The target is a bacterial DinB-like domain-containing protein, and the binder is a nanobody.

Target sequence: MQRTLLLDMLAQNELTCSFALNRITAENSRLRLTETSASVGFIYRHLAETMLLFGTFFGIPTNVQNTTMGRTDEGAVYDLAESHQLLADGYAQFRKLVETTPDDAWLQPIDTPFFGTVSWGRLFGHVLFHNAHHTGQIAMALAHGTELR

Starting nanobody: DVQLVESGGGLVHPGGSLRLSCAASGRTFSIAAMGWFRQAPGKDREFVAAIDWNNGFPYYADSVQGRFTISRDNDKNSVYLQMNSLKPEDTAVYYCAAIVNPPRVRRPEYYNYWGRGTQVTVSS

In silico complex, binder last:
């Protein structure tokens, strides 16, 4: 039963995030909500990179390089098609994780560098929360942001 | 099928520093994280630090947070432990270890490969 529930939650997270993420273009990716916030393009890359990087705590290797987590947006330009691909890879990776993980594992402990030791399910929940949190930031920047010179 | 060789241990005074190194060889492609455990005489082996092999994120025991820094060099298949502000209670044999299957990188029973250990002594 855990598998079906977690797959549904992951599918809804993907759908809900898509409403803002599908509006990103090369042009609007430079928008920032404030002078000190990150651009849409940086936040989108961060969201996608973080999914893949967090997969490693569950034992899923990745070739993704961290260019955004714990970093300040210093004006890097991120290829939008690559960010779309990283996000798709992230969702595919976690779908496979849920499909291949025994139901009783989700309450078991997992060690993290950021949250100490938490449950598998709590760490999975963080990934969903992180996606939605940053999608909300993107939605606000798309709606109200400006390009800074 | 993975061999781990530690170096850099020794004797230092309180407040001093040491840098431990661990070189991995063999079938290293399967390693998910590498780390350091220590064992003082009469005590259980305890977690010190680990680093995720793919993303480089570090884990620290509370007792060493802020004093020790773990790092890696992927080209040399090596990890390093910079130990600063050393205290007498840091005296132990330090073991390099590698884990293939997380998720319990803080727990020694989950580690697949172990080095022979290097002695660190902090004494006035």
């Amino acid at each position: 039963m855990q598998r079906t529930l977690l797959l549904d939650m992951l599918a809804q997270n993907e759908l809900t995030c898509s409403f803002a993420l599908n509006r990103i273009t090369a042009e609007n990716s430079r928008l920032r909500l404030t002078e000190t916030s990150a651009s849409v393009g940086f936040i989108y890359r961060h969201l996608a990179e973080t999914m893949l990087l967090f997969g490693t705590f569950f034992g899923i290797p990745t070739n993704v390089q961290n260019t955004t987590m714990g970093r300040t947006d210093e004006g890097a330009v991120y290829d939008l098609a690559e960010s779309h691909q990283l996000l798709a890879d992230g969702y595919a990776q976690f779908r496979k994780l849920v499909e291949t993980t025994p139901d009783d594992a989700w309450l078991q402990p997992i060690d993290t560098p950021f949250f100490g030791t938490v449950s598998w399910g709590r760490l999975f929940g963080h990934v969903l929360f992180h996606n939605a949190h940053h999608t909300g930031q993107i939605a606000m920047a798309l709606a109200h942001g400006t390009e800074l010179r | 099928d993975v061999q781990l060789v530690e170096s850099g241990g020794g004797l230092v005074h309180p407040g001093g520093s040491l840098r431990l190194s661990c070189a991995a060889s063999g079938r290293t492609f399967s390693i998910a994280a590498m780390g350091w455990f220590r064992q003082a005489p009469g005590k259980d082996r305890e977690f010190v630090a680990a680093i995720d092999w793919n993303n480089g994120f570090p884990y620290y025991a509370d007792s060493v947070q802020g004093r020790f820094t773990i790092s890696r060099d992927n080209d040399k298949n090596s990890v390093y432990l910079q130990m600063n502000s050393l205290k007498p209670e840091d005296t132990a044999v330090y073991y390099c270890a590698a884990i293939v299957n997380p998720p319990r990188v803080r727990r020694p029973e989950y580690y697949n490969y172990w080095g022979r250990g290097t002695q660190v002594t902090v004494s006035s």

The site combines a largely hydrophobic patch (target L53, F57, M69, P113 and F114) with a strand carrying target P109, I110 and D111. CDR2 covers the patch, and CDR3 meets the strand. Residues are numbered sequentially along each chain, not by an antibody scheme, and substitutions always refer to the binder. All structures and binding effects here are computed, not measured.

## Trial 1: F57M

F57M, in CDR2, is predicted to weaken binding greatly. Binder F57 packs against target L53, F57, M69, P113 and F114, whereas the variant has no reliable pose. Flexible methionine probably cannot replace the ring's broad face. The starting nanobody remains the working design.

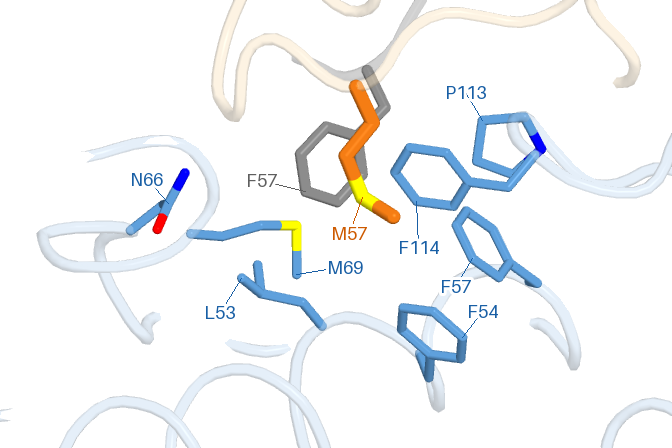
F57M near target L53, F57, M69 and F114, with the old side chain gray, the new orange and target residues blue. The close-ups each come from a single predicted structure, whose polar contacts are dashed; the text counts only contacts that most of the models share.

## Trial 2: F57D, P102I, R104S

With F57D, P102I and R104S, computed binding drops sharply, and no dependable pose emerges. The set puts charge where the hydrophobic ring sat, replaces a CDR3 proline touching target G59, and removes the arginine that forms a salt bridge with target D111. Any of these could be costly.

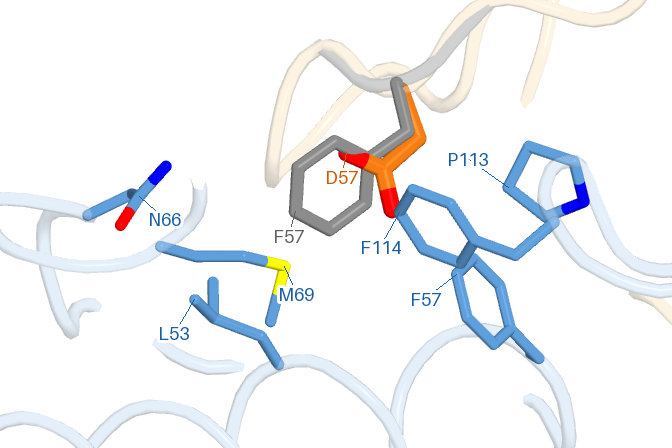
F57D, overlaid on the earlier pose, near target L53, F57, M69 and F114.

## Trial 3: D52S, P58N, R104Q

D52S, P58N and R104Q together greatly decrease predicted affinity, leaving the pose uncertain. Binder D52 and P58 only graze the target, while binder R104 lies against target P109 and pairs with D111. Losing that charge is a plausible cause, though the CDR2 substitutions could also disturb their loop.

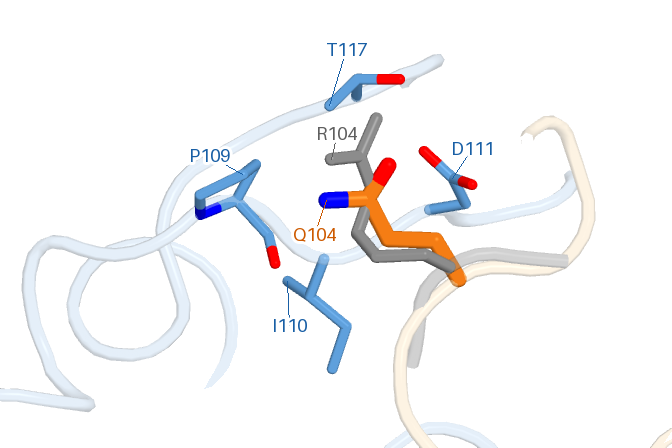
R104Q, overlaid on the earlier pose, near target P109, I110 and D111.

## Trial 4: P103Y

P103Y, in CDR3, is predicted to strengthen binding and enters the working design. Proline contacts target I110 and W120; tyrosine contacts F58 and W120 and keeps the backbone hydrogen bond to target D111. The larger ring likely suits these aromatic neighbours, outweighing binder R104's lost packing against target D111.

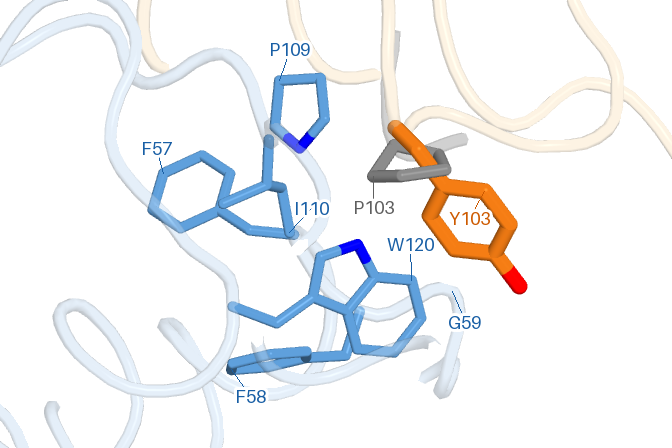
P103Y near target F58, I110 and W120.

## Trial 5: P58E, V105L, R107Y

The variant carrying P58E, V105L and R107Y is predicted to bind far more weakly. Binder L105 keeps valine's backbone hydrogen bond to target D111, and the other two positions remain marginal. Elsewhere, binder N55 loses a hydrogen bond to the target L53 backbone, and binder Y59 leaves target F57. These contacts do not readily explain so large a loss.

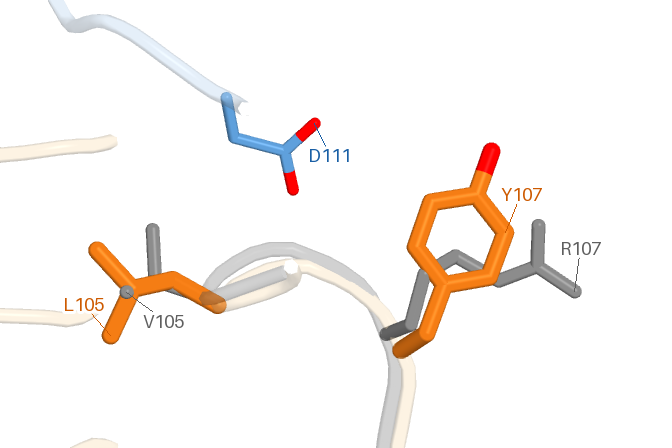
V105L and R107Y near target D111.

## Trial 6: D52S, N54T, Y59V

Combining D52S, N54T and Y59V sends computed binding steeply down, with no trustworthy pose. In the working design, binder D52 is peripheral, N54 rests on target T56, and binder Y59 spans target F57, D111, T112 and P113. Valine may be too short to cover that surface, but its effect is not isolated.

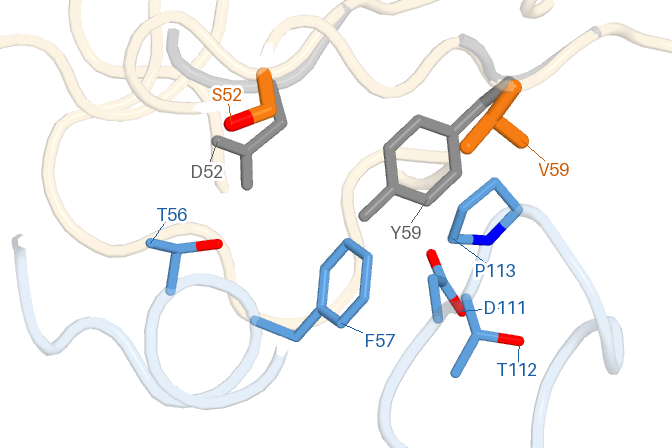
Y59V and D52S, overlaid on the earlier pose, near target T56, F57 and P113.

## Trial 7: F57Y, P102V

F57Y with P102V is predicted to weaken binding severely, and the variant cannot be placed with confidence. Tyrosine's hydroxyl may fit the hydrophobic patch poorly, or valine may loosen CDR3 where proline meets target G59.

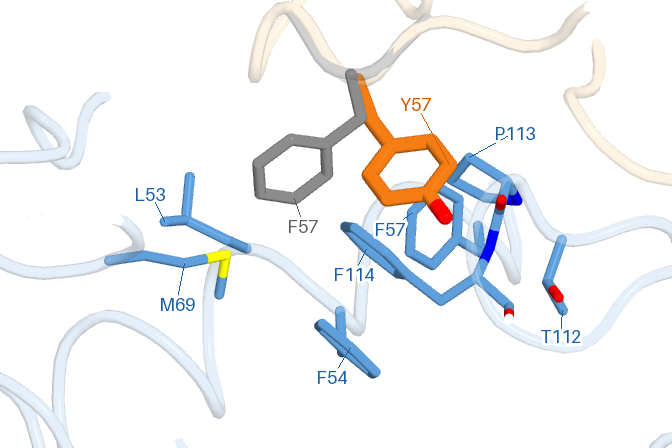
F57Y, overlaid on the earlier pose, near target L53, F57, M69 and F114.

## Trial 8: N54P, F57Q, R104K

Predicted affinity decreases greatly with N54P, F57Q and R104K, and the pose is unresolved. Proline constrains the backbone beside target T56, glutamine offers the patch a polar group, and lysine keeps the charge facing target D111 but lacks arginine's forked tip. Their individual costs are unknown.

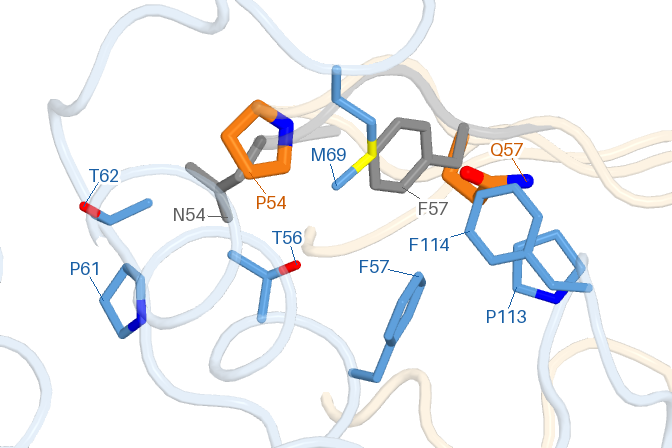
F57Q and N54P, overlaid on the earlier pose, near target T56, F57 and M69.

## Trial 9: N54Q, F57W

With N54Q and F57W, the nanobody is predicted to bind more tightly, and both join the working design. Binder W57 meets the same patch residues as phenylalanine, presumably covering them more fully. Binder Q54 trades contact with target T56 for hydrogen bonds to the backbone of target T62 and V64. Either substitution could supply the gain, which comes despite losing the binder N55 and Y59 contacts also lost in trial 5.

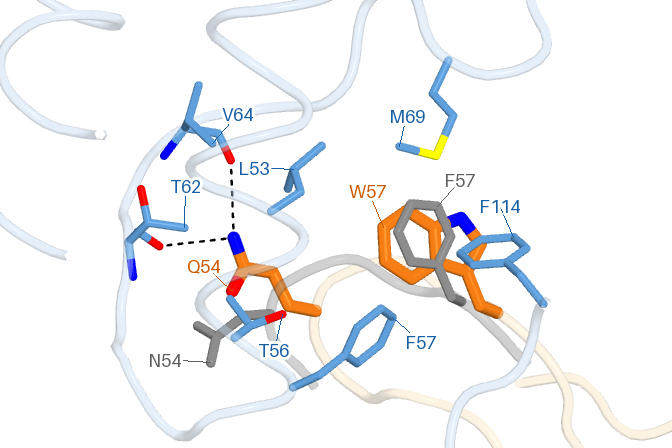
F57W and N54Q near target L53, F57, T62, V64 and M69.

## Trial 10: F29S, P58R, P102R

F29S, P58R and P102R leave computed binding about unchanged and are not kept. Binder position 29, in CDR1, has no lasting target contact, and 58 stays marginal. Binder R102 gives up proline's contact with target G59, keeps target F57, and hydrogen-bonds to target T56 and its backbone. Binder Y103 gains a hydrogen bond to the target F58 backbone. The added bonds bring no net predicted benefit.

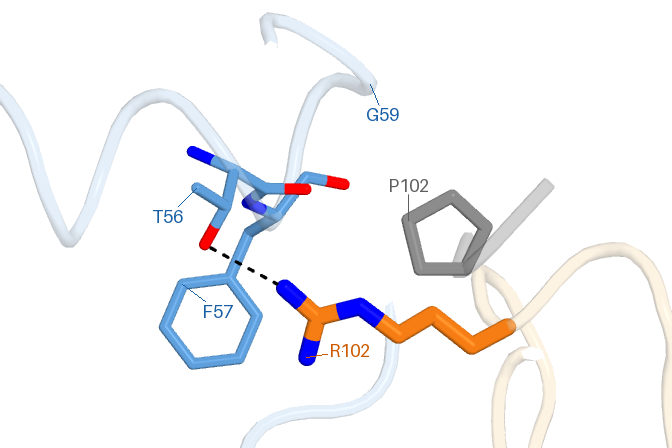
P102R near target T56, F57 and G59.

## Trial 11: P102R

P102R alone is predicted to weaken binding. The arginine leaves target F57 and G59 to lie against T56 and hydrogen-bond to its backbone, and binder Y103 again bonds to the target F58 backbone. These gains may not repay the lost packing and rigidity. Comparison with trial 10 suggests that arginine's effect depends on accompanying substitutions.

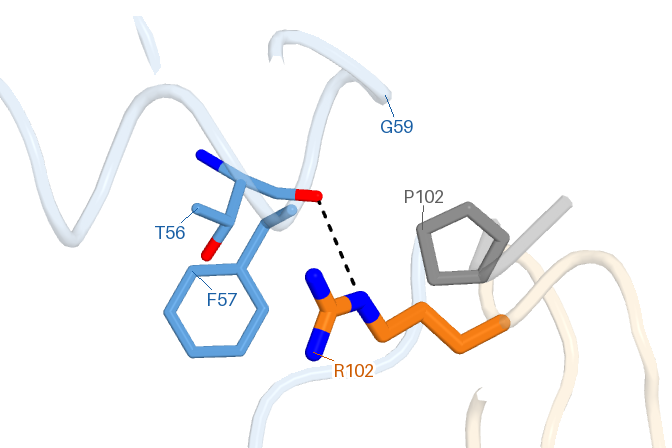
P102R beside target T56, F57 and G59.

## Trial 12: P58R

P58R alone leaves predicted affinity essentially level, so the working design stands. Arginine, like proline, only brushes target P113, consistent with a side chain that contributes little directly.

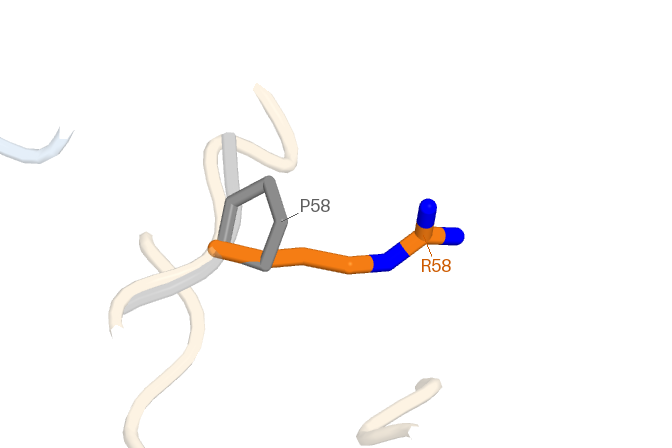
P58R, with no target residue close enough to draw.

## Trial 13: W57F, P102L, R106K

W57F, P102L and R106K are together predicted to weaken binding greatly, and yield no convincing pose. The set shrinks the ring on the patch, replaces the proline against target F57 and G59, and alters binder R106, which packs against target D111 and bonds to it through the backbone. No single cause can be assigned.

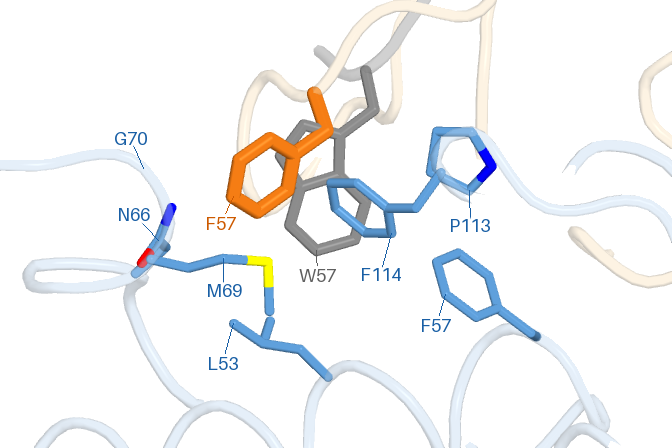
W57F, overlaid near target L53, F57, M69 and F114.

## Trial 14: G56D, P58R, P102R

With G56D, P58R and P102R, computed binding goes up, and all three enter the working design. Binder R102 hydrogen-bonds to target T56 and packs against T56 and F57, while binder N55 gains a hydrogen bond to target N66. Binder Q54 loses its bond to target T62, and binder Y59 and Y103 lose their contacts with target D111.

Binder R58 stays marginal, and D56 has no persistent target contact. Because the same arginines bring no gain alongside F29S, D56 may help by shaping CDR2, but it is never tried alone.

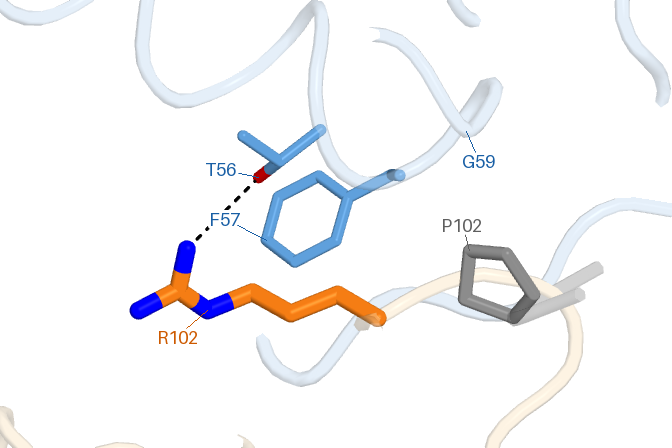
P102R among target T56, F57 and G59.

## Trial 15: W57F

W57F alone greatly decreases predicted affinity. Phenylalanine touches the same patch residues, but binder N55 loses its bond to target N66. New hydrogen bonds from binder R102, Y103 and R106 to the backbone of target T56, D111 and T112, respectively, do not compensate. The larger ring probably fills the patch better, so tryptophan stays.

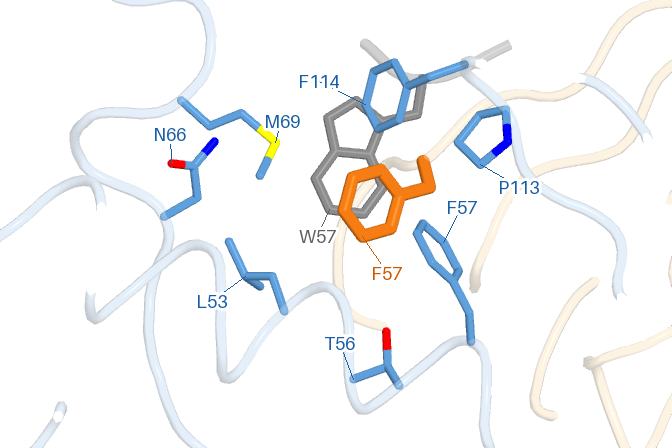
W57F near target L53, F57, N66, M69 and F114.

## Trial 16: Y59F

Y59F is predicted to make the nanobody bind much more weakly. The ring keeps target T112 and P113 and adds D111. Binder W57 gains contacts with target F54 and T56, and binder R102 bonds to the target T56 backbone, but the bond from binder N55 to target N66 again disappears. Tyrosine's hydroxyl may support the arrangement of CDR2, though no direct target bond accounts for its importance.

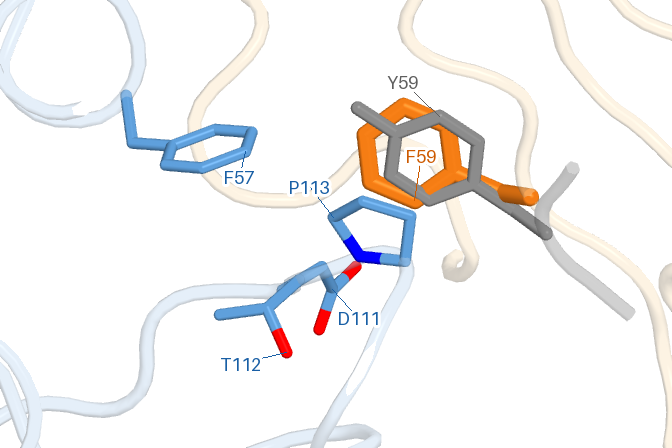
Y59F near target D111, T112 and P113.

## The final design and what the target favors

The best design comes from trial 14 and carries N54Q, G56D, F57W, P58R, P102R and P103Y. It has a confidently modelled interface and is predicted to bind far more tightly than the starting nanobody.

Final sequence: DVQLVESGGGLVHPGGSLRLSCAASGRTFSIAAMGWFRQAPGKDREFVAAIDWQNDWRYYADSVQGRFTISRDNDKNSVYLQMNSLKPEDTAVYYCAAIVNRYRVRRPEYYNYWGRGTQVTVSS

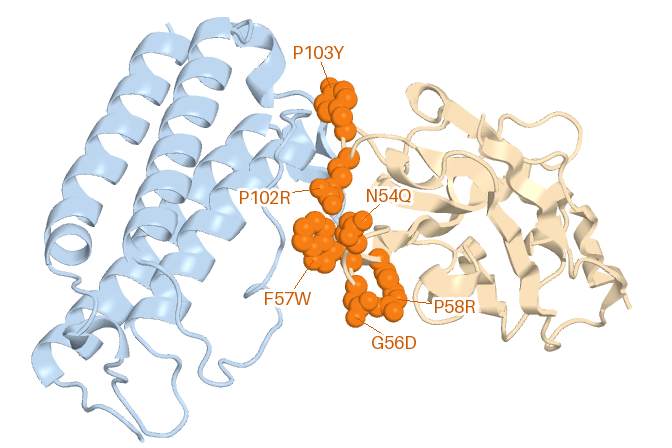
The whole final complex, with the target pale blue, the binder pale orange and side chains differing from the start as orange spheres.

The predictions favor aromatic side chains at three binder positions: tryptophan at 57 on the hydrophobic patch, tyrosine at 59 against target T112 and P113, and tyrosine at 103 against target F58, G59 and W120. They also favor preserving the hold on target D111, made by binder R104's salt bridge and the backbones of binder V105 and R106, although these positions are only varied in combinations. Binder N55's hydrogen bond to target N66 accompanies the best result. Arginine at binder 102 is favored only in company with D56 and R58.

The predictions argue against smaller or more polar side chains at binder 57, removing the hydroxyl at 59, and replacing P102 with arginine alone. Extra contacts do not ensure higher predicted affinity, since several variants gain hydrogen bonds yet fare no better or worse.